Interviewer: The target is a DUF3791 domain-containing protein from Lachnospiraceae, possibly a single domain of it: MSYQRRLINYTIACVNEFAEAFNLNVKEAYRYLRDFKGIEFLKDFYEEEYLLSFDNVVEDLQALCRRNGGTI

The starting binder is a nanobody, numbered sequentially rather than by an antibody scheme: EVQLVESGGGLVQAGDSLRLSCTASGRTDSLGAMAWFRQAPGKEREFVSVIRLRRGSTDYADSVRGRFSISADSAKNTVYLQMNSLKPEDTAVYYCAVSEFVSVRLSRYEGLGVHWGQGTQVTVSS

A model of the two together, with the target as the first chain:
């Protein structure tokens, strides 16, 4: 399925970009994003976020996770 | 909480320019973007322009691209919309909006911390 595959690939890319931006390994970044609803946000707002550069998406992920109790 | 104060609206002739301003006060330390929307009588509110406060990038609706310019003065928590070559079609109430998120263009983020000003009327006569 094209949409599901695009979402999975996009999510992987966003996790990698988040890891790089905050000097985390990929496993740490994934856990953080999962635990503070960042992965859910990417699923729910894919159509809005995929049009942005990764720098902007990482900024939105940080803001979303902080709203949900994250410290990064 | 954030308060927004818009100013600069008025009645002008087609071809004229106006400059709108919007100043944010209160809790402004988490703002990701400031934007302008507009609503003409009998129509839905539509996106006009956004500036992303941390990175400075801008975007515009196709109907205003090349005529309108958005800028910010971060020292004053103020965003400006310079409106050139105004047309009667630009007549609307213009609303300032702020968001924690840079993806403010799609207003589905209303439940995620988007705040609106009260609006300022712009009327362009032919």
């Amino acid at each position: 399925m094209s949409y599901q595959r695009r979402l999975i690939n996009y999510t992987i890319a966003c996790v990698n970009e988040f890891a790089e931006a905050f000097n985390l390994n990929v496993k740490e970044a994934y856990r953080y994003l999962r635990d503070f609803k960042g992965i859910e946000f990417l699923k729910d707002f894919y159509e809005e976020e995929y049009l942005l550069s990764f720098d902007n998406v990482v900024e939105d992920l940080q803001a979303l996770c902080r709203r949900n109790g994250g410290t990064i | 909480e954030v308060q927004l104060v818009e100013s600069g609206g008025g009645l002008v002739q087609a071809g004229d320019s106006l400059r709108l301003s919007c100043t944010a006060s209160g809790r402004t330390d988490s703002l990701g973007a400031m934007a302008w929307f507009r609503q003409a009588p009998g129509k839905e509110r539509e996106f006009v322009s956004v500036i992303r406060l941390r990175r400075g990038s801008t975007d515009y609706a196709d109907s205003v691209r090349g005529r309108f310019s958005i800028s910010a003065d971060s020292a004053k928590n103020t965003v400006y919309l310079q409106m050139n070559s105004l047309k009667p079609e630009d007549t609307a109430v213009y609303y300032c909006a702020v968001s924690e998120f840079v993806s403010v263009r799609l207003s589905r983020y209303e439940g995620l911390g988007v705040h609106w000003g009260q609006g300022t009327q712009v009327t362009v006569s032919s």

Where does it sit?

Designer: On a largely helical surface, where the target's acidic Glu48, Glu49, Asp55, Glu59 and Asp60 accompany hydrophobic Phe41, Phe45, Ala63 and Leu64. The binder's CDR3 loop makes most contacts, helped by CDR2. All structures and binding effects here are computed predictions, not laboratory measurements.

Interviewer: Call the best design so far the template. For a variant with binder glutamate 100 to tyrosine, phenylalanine 101 to leucine and valine 102 to leucine, which way does binding move?

Designer: Neither way appreciably, by prediction, so the template stays. In CDR3, Tyr100 settles against target Ala63 and Arg67, which glutamate only grazed. Leu101 gives up target Ala63 and Leu64 but reaches Phe41, while Leu102 adds packing against Asp60. Gains and losses may cancel.

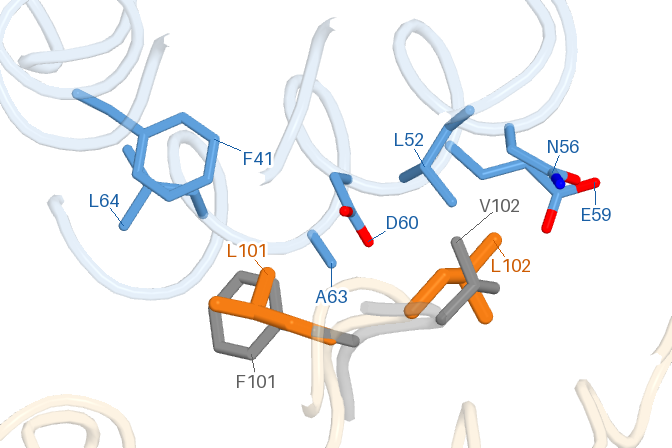
Valine 102 to leucine and phenylalanine 101 to leucine near target Phe41 and Asp60, with old side chains gray, new ones orange and target residues blue. Each close-up shows one of several predicted models, with close polar atoms joined by dashes; the discussion ignores those that don't recur across predictions.

Interviewer: Assume glycine 32 to lysine, valine 102 to threonine and tyrosine 109 to lysine. Is binding predicted to drop?

Designer: No, it's predicted to rise greatly, making this the template. Thr102's hydroxyl adds hydrogen bonds to target Asp60 and the Asn56 backbone. Lys32, in CDR1, only brushes target Glu59 and Ala63. Lys109 retains target Phe45 but loses tyrosine's other contacts. Extra positive charge may suit this acidic surface, though no edit is isolated.

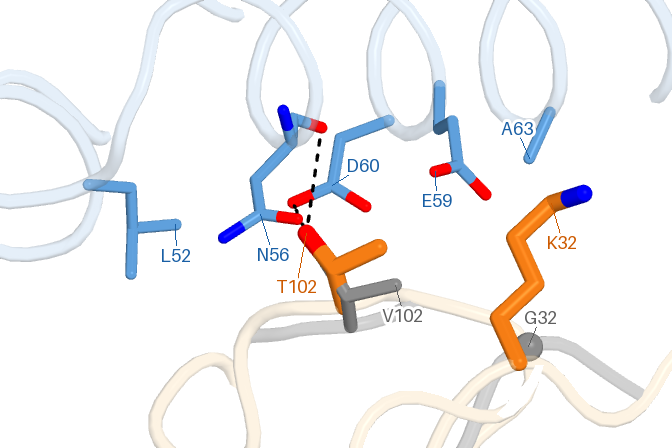
Valine 102 to threonine and glycine 32 to lysine near target Asn56, Glu59 and Asp60.

Interviewer: Is a variant with threonine 102 to valine, serine 107 to phenylalanine and lysine 109 to tyrosine stronger or weaker?

Designer: Stronger, as modelled, and it becomes the template. Val102 loses the hydroxyl's bonds but keeps its backbone bond to target Asp60. Tyr109 rests against target Phe45 and hydrogen-bonds to Glu48, and binder Lys32 now forms a salt bridge with target Glu59. Position 107 makes no lasting contact either way. With both reversions, the gain over the start comes from Lys32, Phe107 or both.

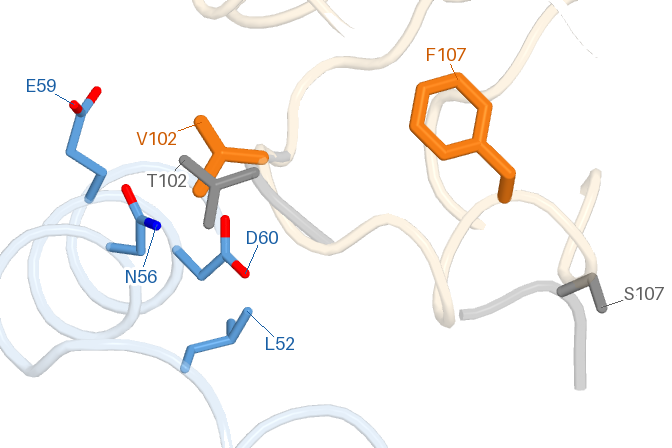
Threonine 102 to valine and serine 107 to phenylalanine, with target Asn56, Glu59 and Asp60.

Interviewer: Would phenylalanine 101 to threonine, leucine 106 to phenylalanine and tyrosine 109 to histidine beat the template?

Designer: Probably not; it's predicted to fall far short, with no reliable placement on the target. In the template, Phe101 spans target Phe41, Asp60, Ala63, Leu64 and Arg67, while Leu106 and Tyr109 cover Phe45. Small, polar threonine plausibly leaves hydrophobic surface uncovered.

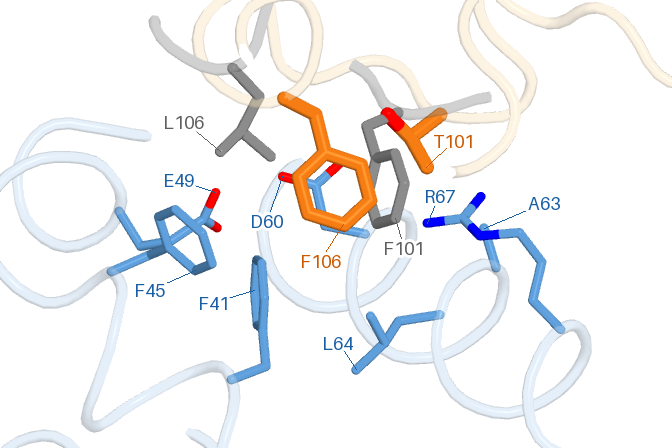
Phenylalanine 101 to threonine and leucine 106 to phenylalanine near target Phe41, Phe45 and Leu64.

Interviewer: Is a variant with lysine 32 to arginine, phenylalanine 101 to tyrosine and leucine 112 to proline predicted to bind more strongly?

Designer: No, it appears far weaker, and its position is uncertain. Arginine keeps Lys32's charge, but Tyr101 brings a hydroxyl to a largely hydrophobic spot. Proline could distort CDR3 where Leu112 met target Phe45. Any of them could be responsible.

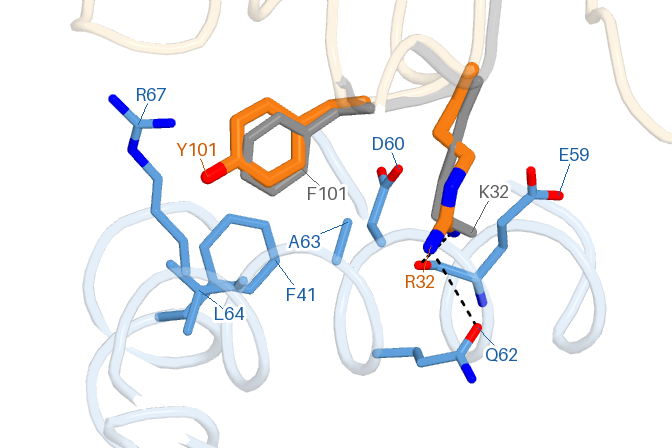
Phenylalanine 101 to tyrosine and lysine 32 to arginine near target Phe41, Glu59 and Gln62.

Interviewer: Which direction for phenylalanine 101 to histidine, leucine 106 to aspartate and tyrosine 109 to glycine?

Designer: Steeply downward in the prediction, without a dependable binding arrangement. Histidine is more polar than phenylalanine, glycine removes the ring against target Phe45, and aspartate puts negative charge where leucine touched target Glu48. Lost packing and repulsion are both plausible.

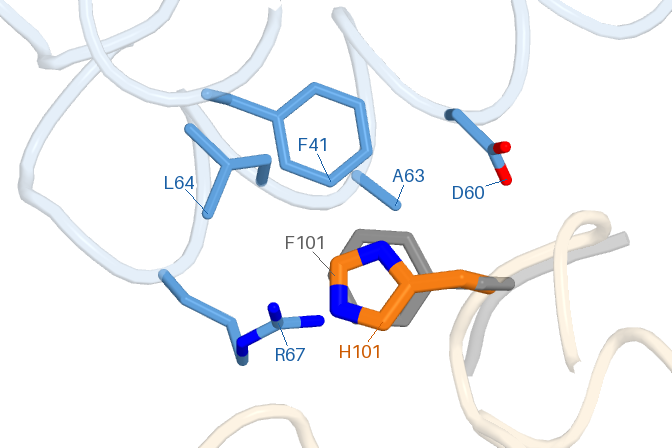
Phenylalanine 101 to histidine near target Phe41, Ala63 and Leu64.

Interviewer: Assume arginine 54 to tyrosine, arginine 55 to tyrosine and serine 103 to alanine. Does predicted binding drop?

Designer: No, it's predicted to rise, and this becomes the template. In CDR2, Tyr54 forfeits a salt bridge to target Glu59, but Tyr55 lies against target Asp55 and Glu59, where the template's arginine had no stable contact. Ala103 loses a hydrogen bond to target Glu48 but keeps its backbone bond to Asp60. Binder Arg52 also meets target Asn56. Added packing may outweigh the lost polar bonds.

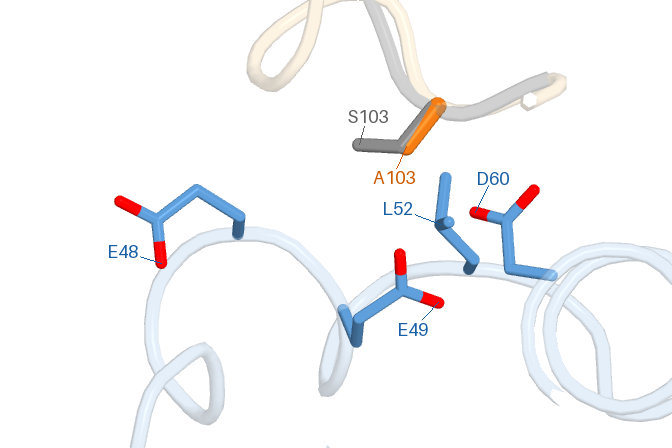
Serine 103 to alanine near target Glu48, Glu49 and Asp60.

Interviewer: Stronger or weaker with arginine 108 to valine, leucine 112 to aspartate and glycine 113 to serine?

Designer: Much weaker, by prediction, and it can't be placed reliably. Valine cannot make Arg108's salt bridge to target Glu48, and aspartate is a poor substitute for leucine against target Phe45. Gly113 hardly met the target, though serine could restrict the loop.

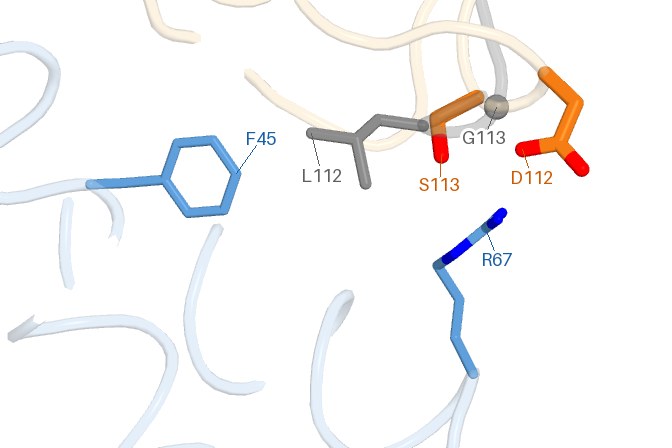
Leucine 112 to aspartate and glycine 113 to serine, overlaid on the template's pose near target Phe45 and Arg67.

Interviewer: Would tyrosine 54 to glycine, phenylalanine 101 to histidine and leucine 106 to phenylalanine outdo the template?

Designer: Probably not; predicted binding is far poorer, with no trustworthy pose. Tyr54 only skimmed target Glu59, so I suspect the CDR3 edits, which alter both side chains touching target Phe41. Histidine may be too polar there, or phenylalanine too bulky at 106.

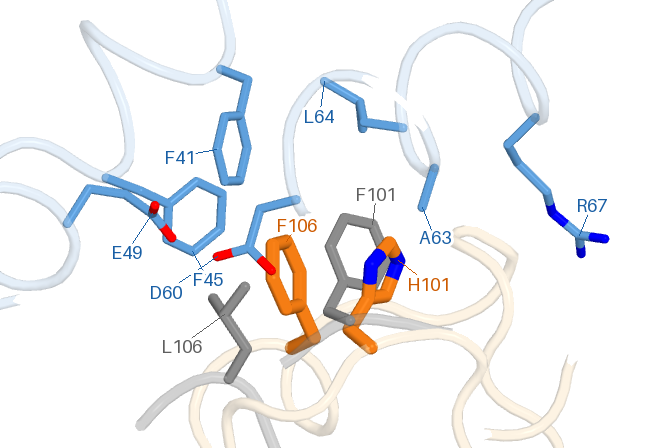
Leucine 106 to phenylalanine and phenylalanine 101 to histidine near target Phe41, Phe45 and Leu64.

Interviewer: Do tyrosine 54 to glutamine, valine 102 to tyrosine and leucine 112 to tyrosine strengthen predicted binding?

Designer: No, it appears much weaker. Gln54 remains marginal, and Tyr102 actually adds a hydrogen bond to target Glu59. But Tyr112 trades target Phe45 for Leu64, binder Lys32 loses target Gln62 and Ala63, and binder Arg52 loses target Asn56. The larger rings may shift the binder in ways that new bonds don't repay.

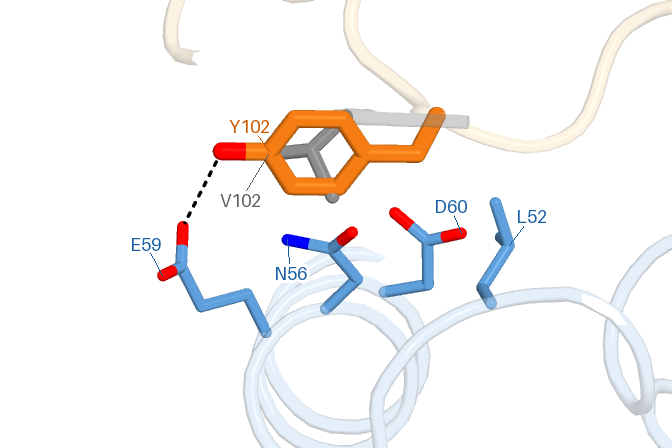
Valine 102 to tyrosine near target Asn56, Glu59 and Asp60.

Interviewer: Which way does binding go with serine 57 to histidine, valine 102 to leucine and tyrosine 109 to tryptophan?

Designer: Sharply downward, as computed, with the pose unresolved. All three add bulk: Ser57 in CDR2 grazed target Asn56, Val102 lay against Asn56 and Glu59, and Tyr109 bonded to Glu48. Leu102 appeared earlier in a level variant, so crowding at 57 or 109 seems likelier, although the template has since changed.

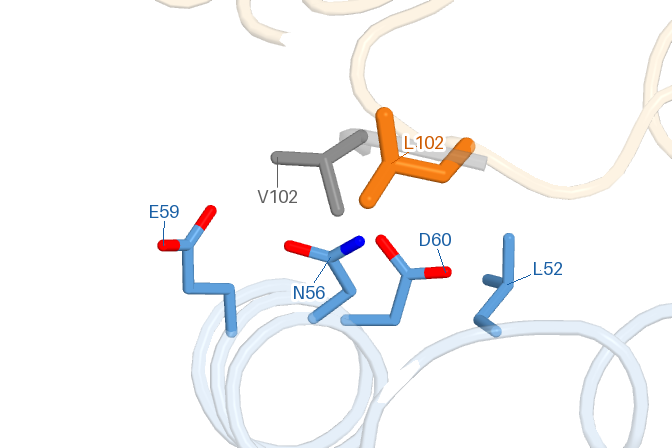
Valine 102 to leucine near target Leu52, Asn56, Glu59 and Asp60.

Interviewer: Assume lysine 32 to glycine, tyrosine 55 to arginine and glycine 111 to aspartate. Is a drop predicted?

Designer: Yes, binding is predicted to drop. Arg55 gains salt bridges to target Asp55 and Glu59, and Asp111 preserves the backbone bond to target Arg67. Gly32, however, loses lysine's packing against target Glu59 and Ala63 and its hydrogen bond to Gln62. That fits a useful role for Lys32 without proving it.

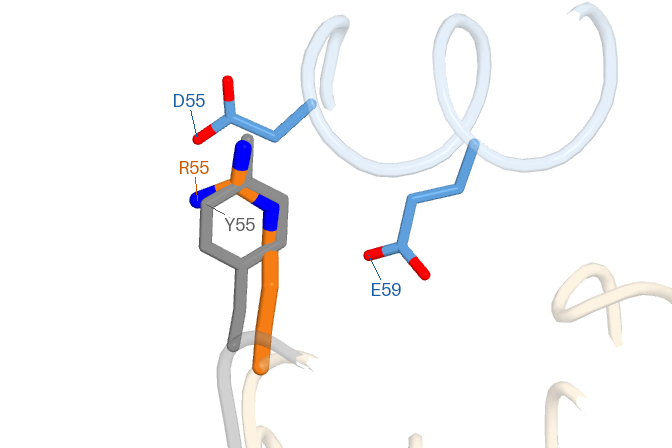
Tyrosine 55 to arginine beside target Asp55 and Glu59.

Interviewer: Is a variant with tyrosine 54 to phenylalanine, serine 57 to tyrosine and leucine 112 to valine stronger or weaker?

Designer: Far weaker, as modelled. None of the new residues holds a lasting target contact, and the shorter Val112 apparently can't reach target Phe45. Binder Tyr55 gains a hydrogen bond to target Glu59, but binder Lys32 loses its hold on Glu59, Gln62 and Ala63, suggesting a wider shift.

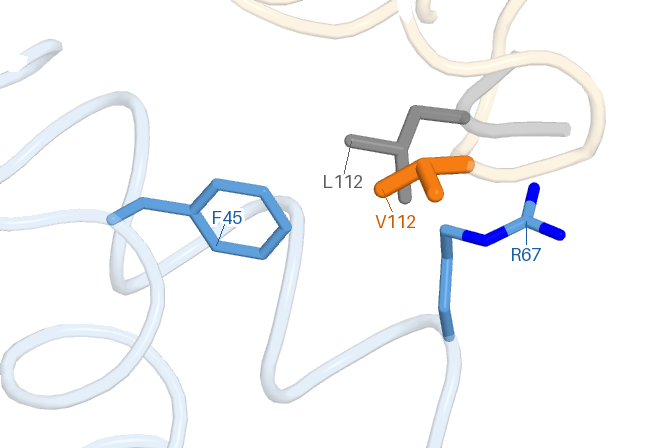
Leucine 112 to valine near target Phe45 and Arg67.

Interviewer: Would phenylalanine 101 to leucine, valine 102 to isoleucine and arginine 108 to asparagine beat the template?

Designer: Probably not; it's expected to fall far short, with no credible placement. Neutral asparagine gives up the salt bridge to target Glu48, while isoleucine adds bulk near Asn56. Leu101 featured in the early level variant, so I can't simply blame the missing ring.

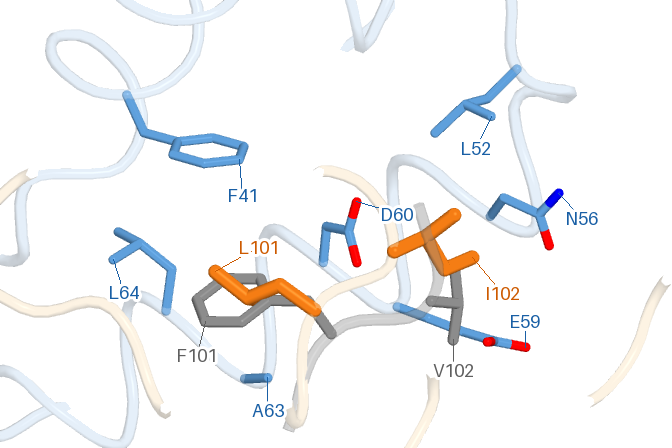
Phenylalanine 101 to leucine and valine 102 to isoleucine near target Phe41, Asn56 and Asp60.

Interviewer: Are phenylalanine 101 to leucine, leucine 106 to isoleucine and glycine 113 to aspartate predicted to strengthen binding?

Designer: No, it appears far weaker, and the pose is doubtful. Both residues touching target Phe41 stay hydrophobic but change shape, which may spoil the fit. Asp113 might complement target Arg67, but could also constrain the loop. The contacts don't settle the cause.

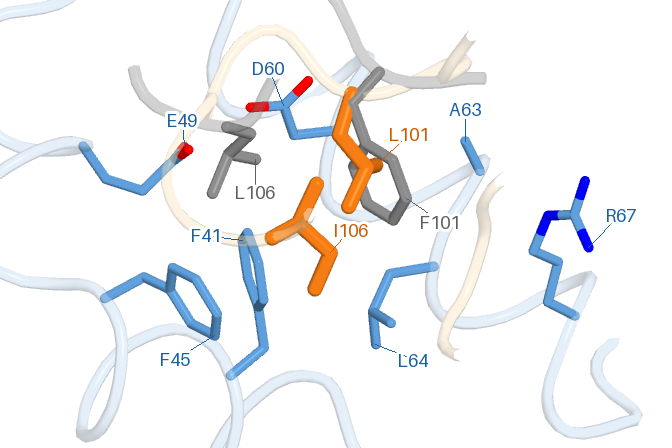
Phenylalanine 101 to leucine and leucine 106 to isoleucine near target Phe41, Phe45 and Leu64.

Interviewer: Which direction for phenylalanine 101 to asparagine, valine 102 to tyrosine and leucine 112 to methionine?

Designer: Strongly downward, the prediction says, with no settled arrangement. Polar asparagine seems ill suited to target Phe41 and Leu64, and Tyr102 appeared in another much weaker variant. Methionine could still cover target Phe45, but its own effect is unknown.

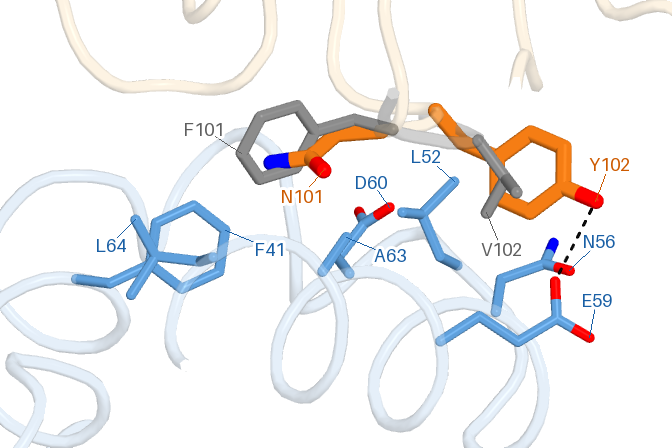
Phenylalanine 101 to asparagine and valine 102 to tyrosine near target Phe41, Glu59 and Leu64.

Interviewer: Assume tyrosine 54 to phenylalanine, arginine 105 to threonine and leucine 112 to arginine. Does predicted binding fall?

Designer: Yes, it's predicted to fall a long way, leaving the pose uncertain. Threonine probably lacks Arg105's reach to target Glu48 and the Glu47 backbone. Arg112 puts charge where leucine met target Phe45, near the like-charged Arg67. Position 54 had little contact to lose.

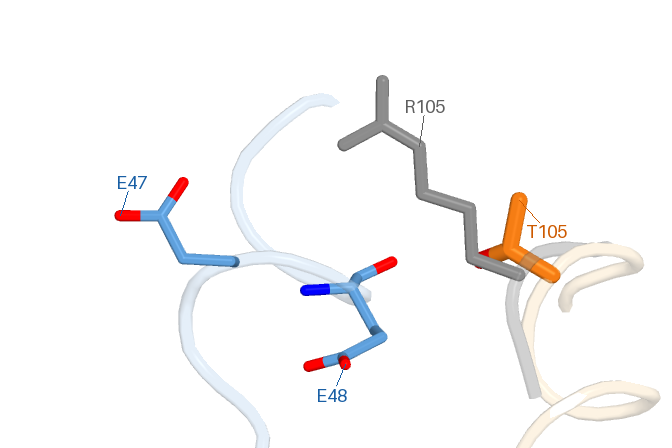
Arginine 105 to threonine, overlaid on the template's pose beside target Glu47 and Glu48.

Interviewer: Which design comes out best overall?

Designer: The one carrying glycine 32 to lysine, arginine 54 to tyrosine, arginine 55 to tyrosine, serine 103 to alanine and serine 107 to phenylalanine. It's predicted to bind far better than the start, with a confidently modelled interface: EVQLVESGGGLVQAGDSLRLSCTASGRTDSLKAMAWFRQAPGKEREFVSVIRLYYGSTDYADSVRGRFSISADSAKNTVYLQMNSLKPEDTAVYYCAVSEFVAVRLFRYEGLGVHWGQGTQVTVSS

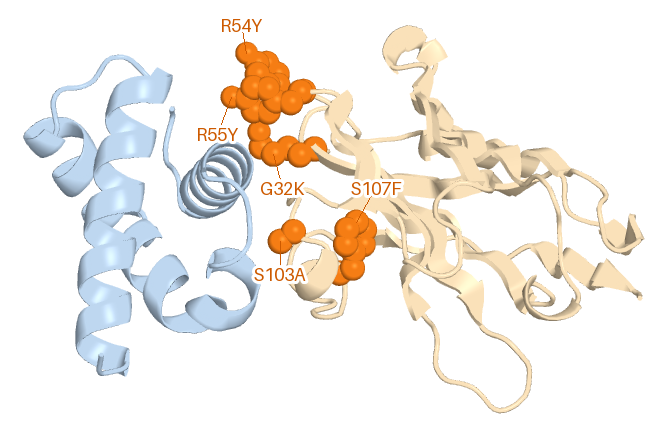
The whole final complex, with the target pale blue, the binder pale orange and side chains differing from the start as orange spheres.

Interviewer: What does this target want from a binder?

Designer: The predictions favor a hydrophobic CDR3 core: Phe101 against target Phe41, Ala63 and Leu64, with Leu106, Tyr109 and Leu112 over target Phe45. They favor compact residues at binder positions 102 and 103, whose backbones bond to target Asp60. Around that core, long positive side chains suit the acidic surface, with Lys32 near target Glu59 and Gln62, and Arg105 and Arg108 at target Glu48. Binder Tyr55 adds packing against target Asp55 and Glu59.

They disfavor polar residues at binder position 101, replacing Leu106 or Leu112, removing those CDR3 arginines, and large rings at 57 or 102. Extra salt bridges or hydrogen bonds don't guarantee a predicted gain. Because edits always came together, these preferences remain inferences.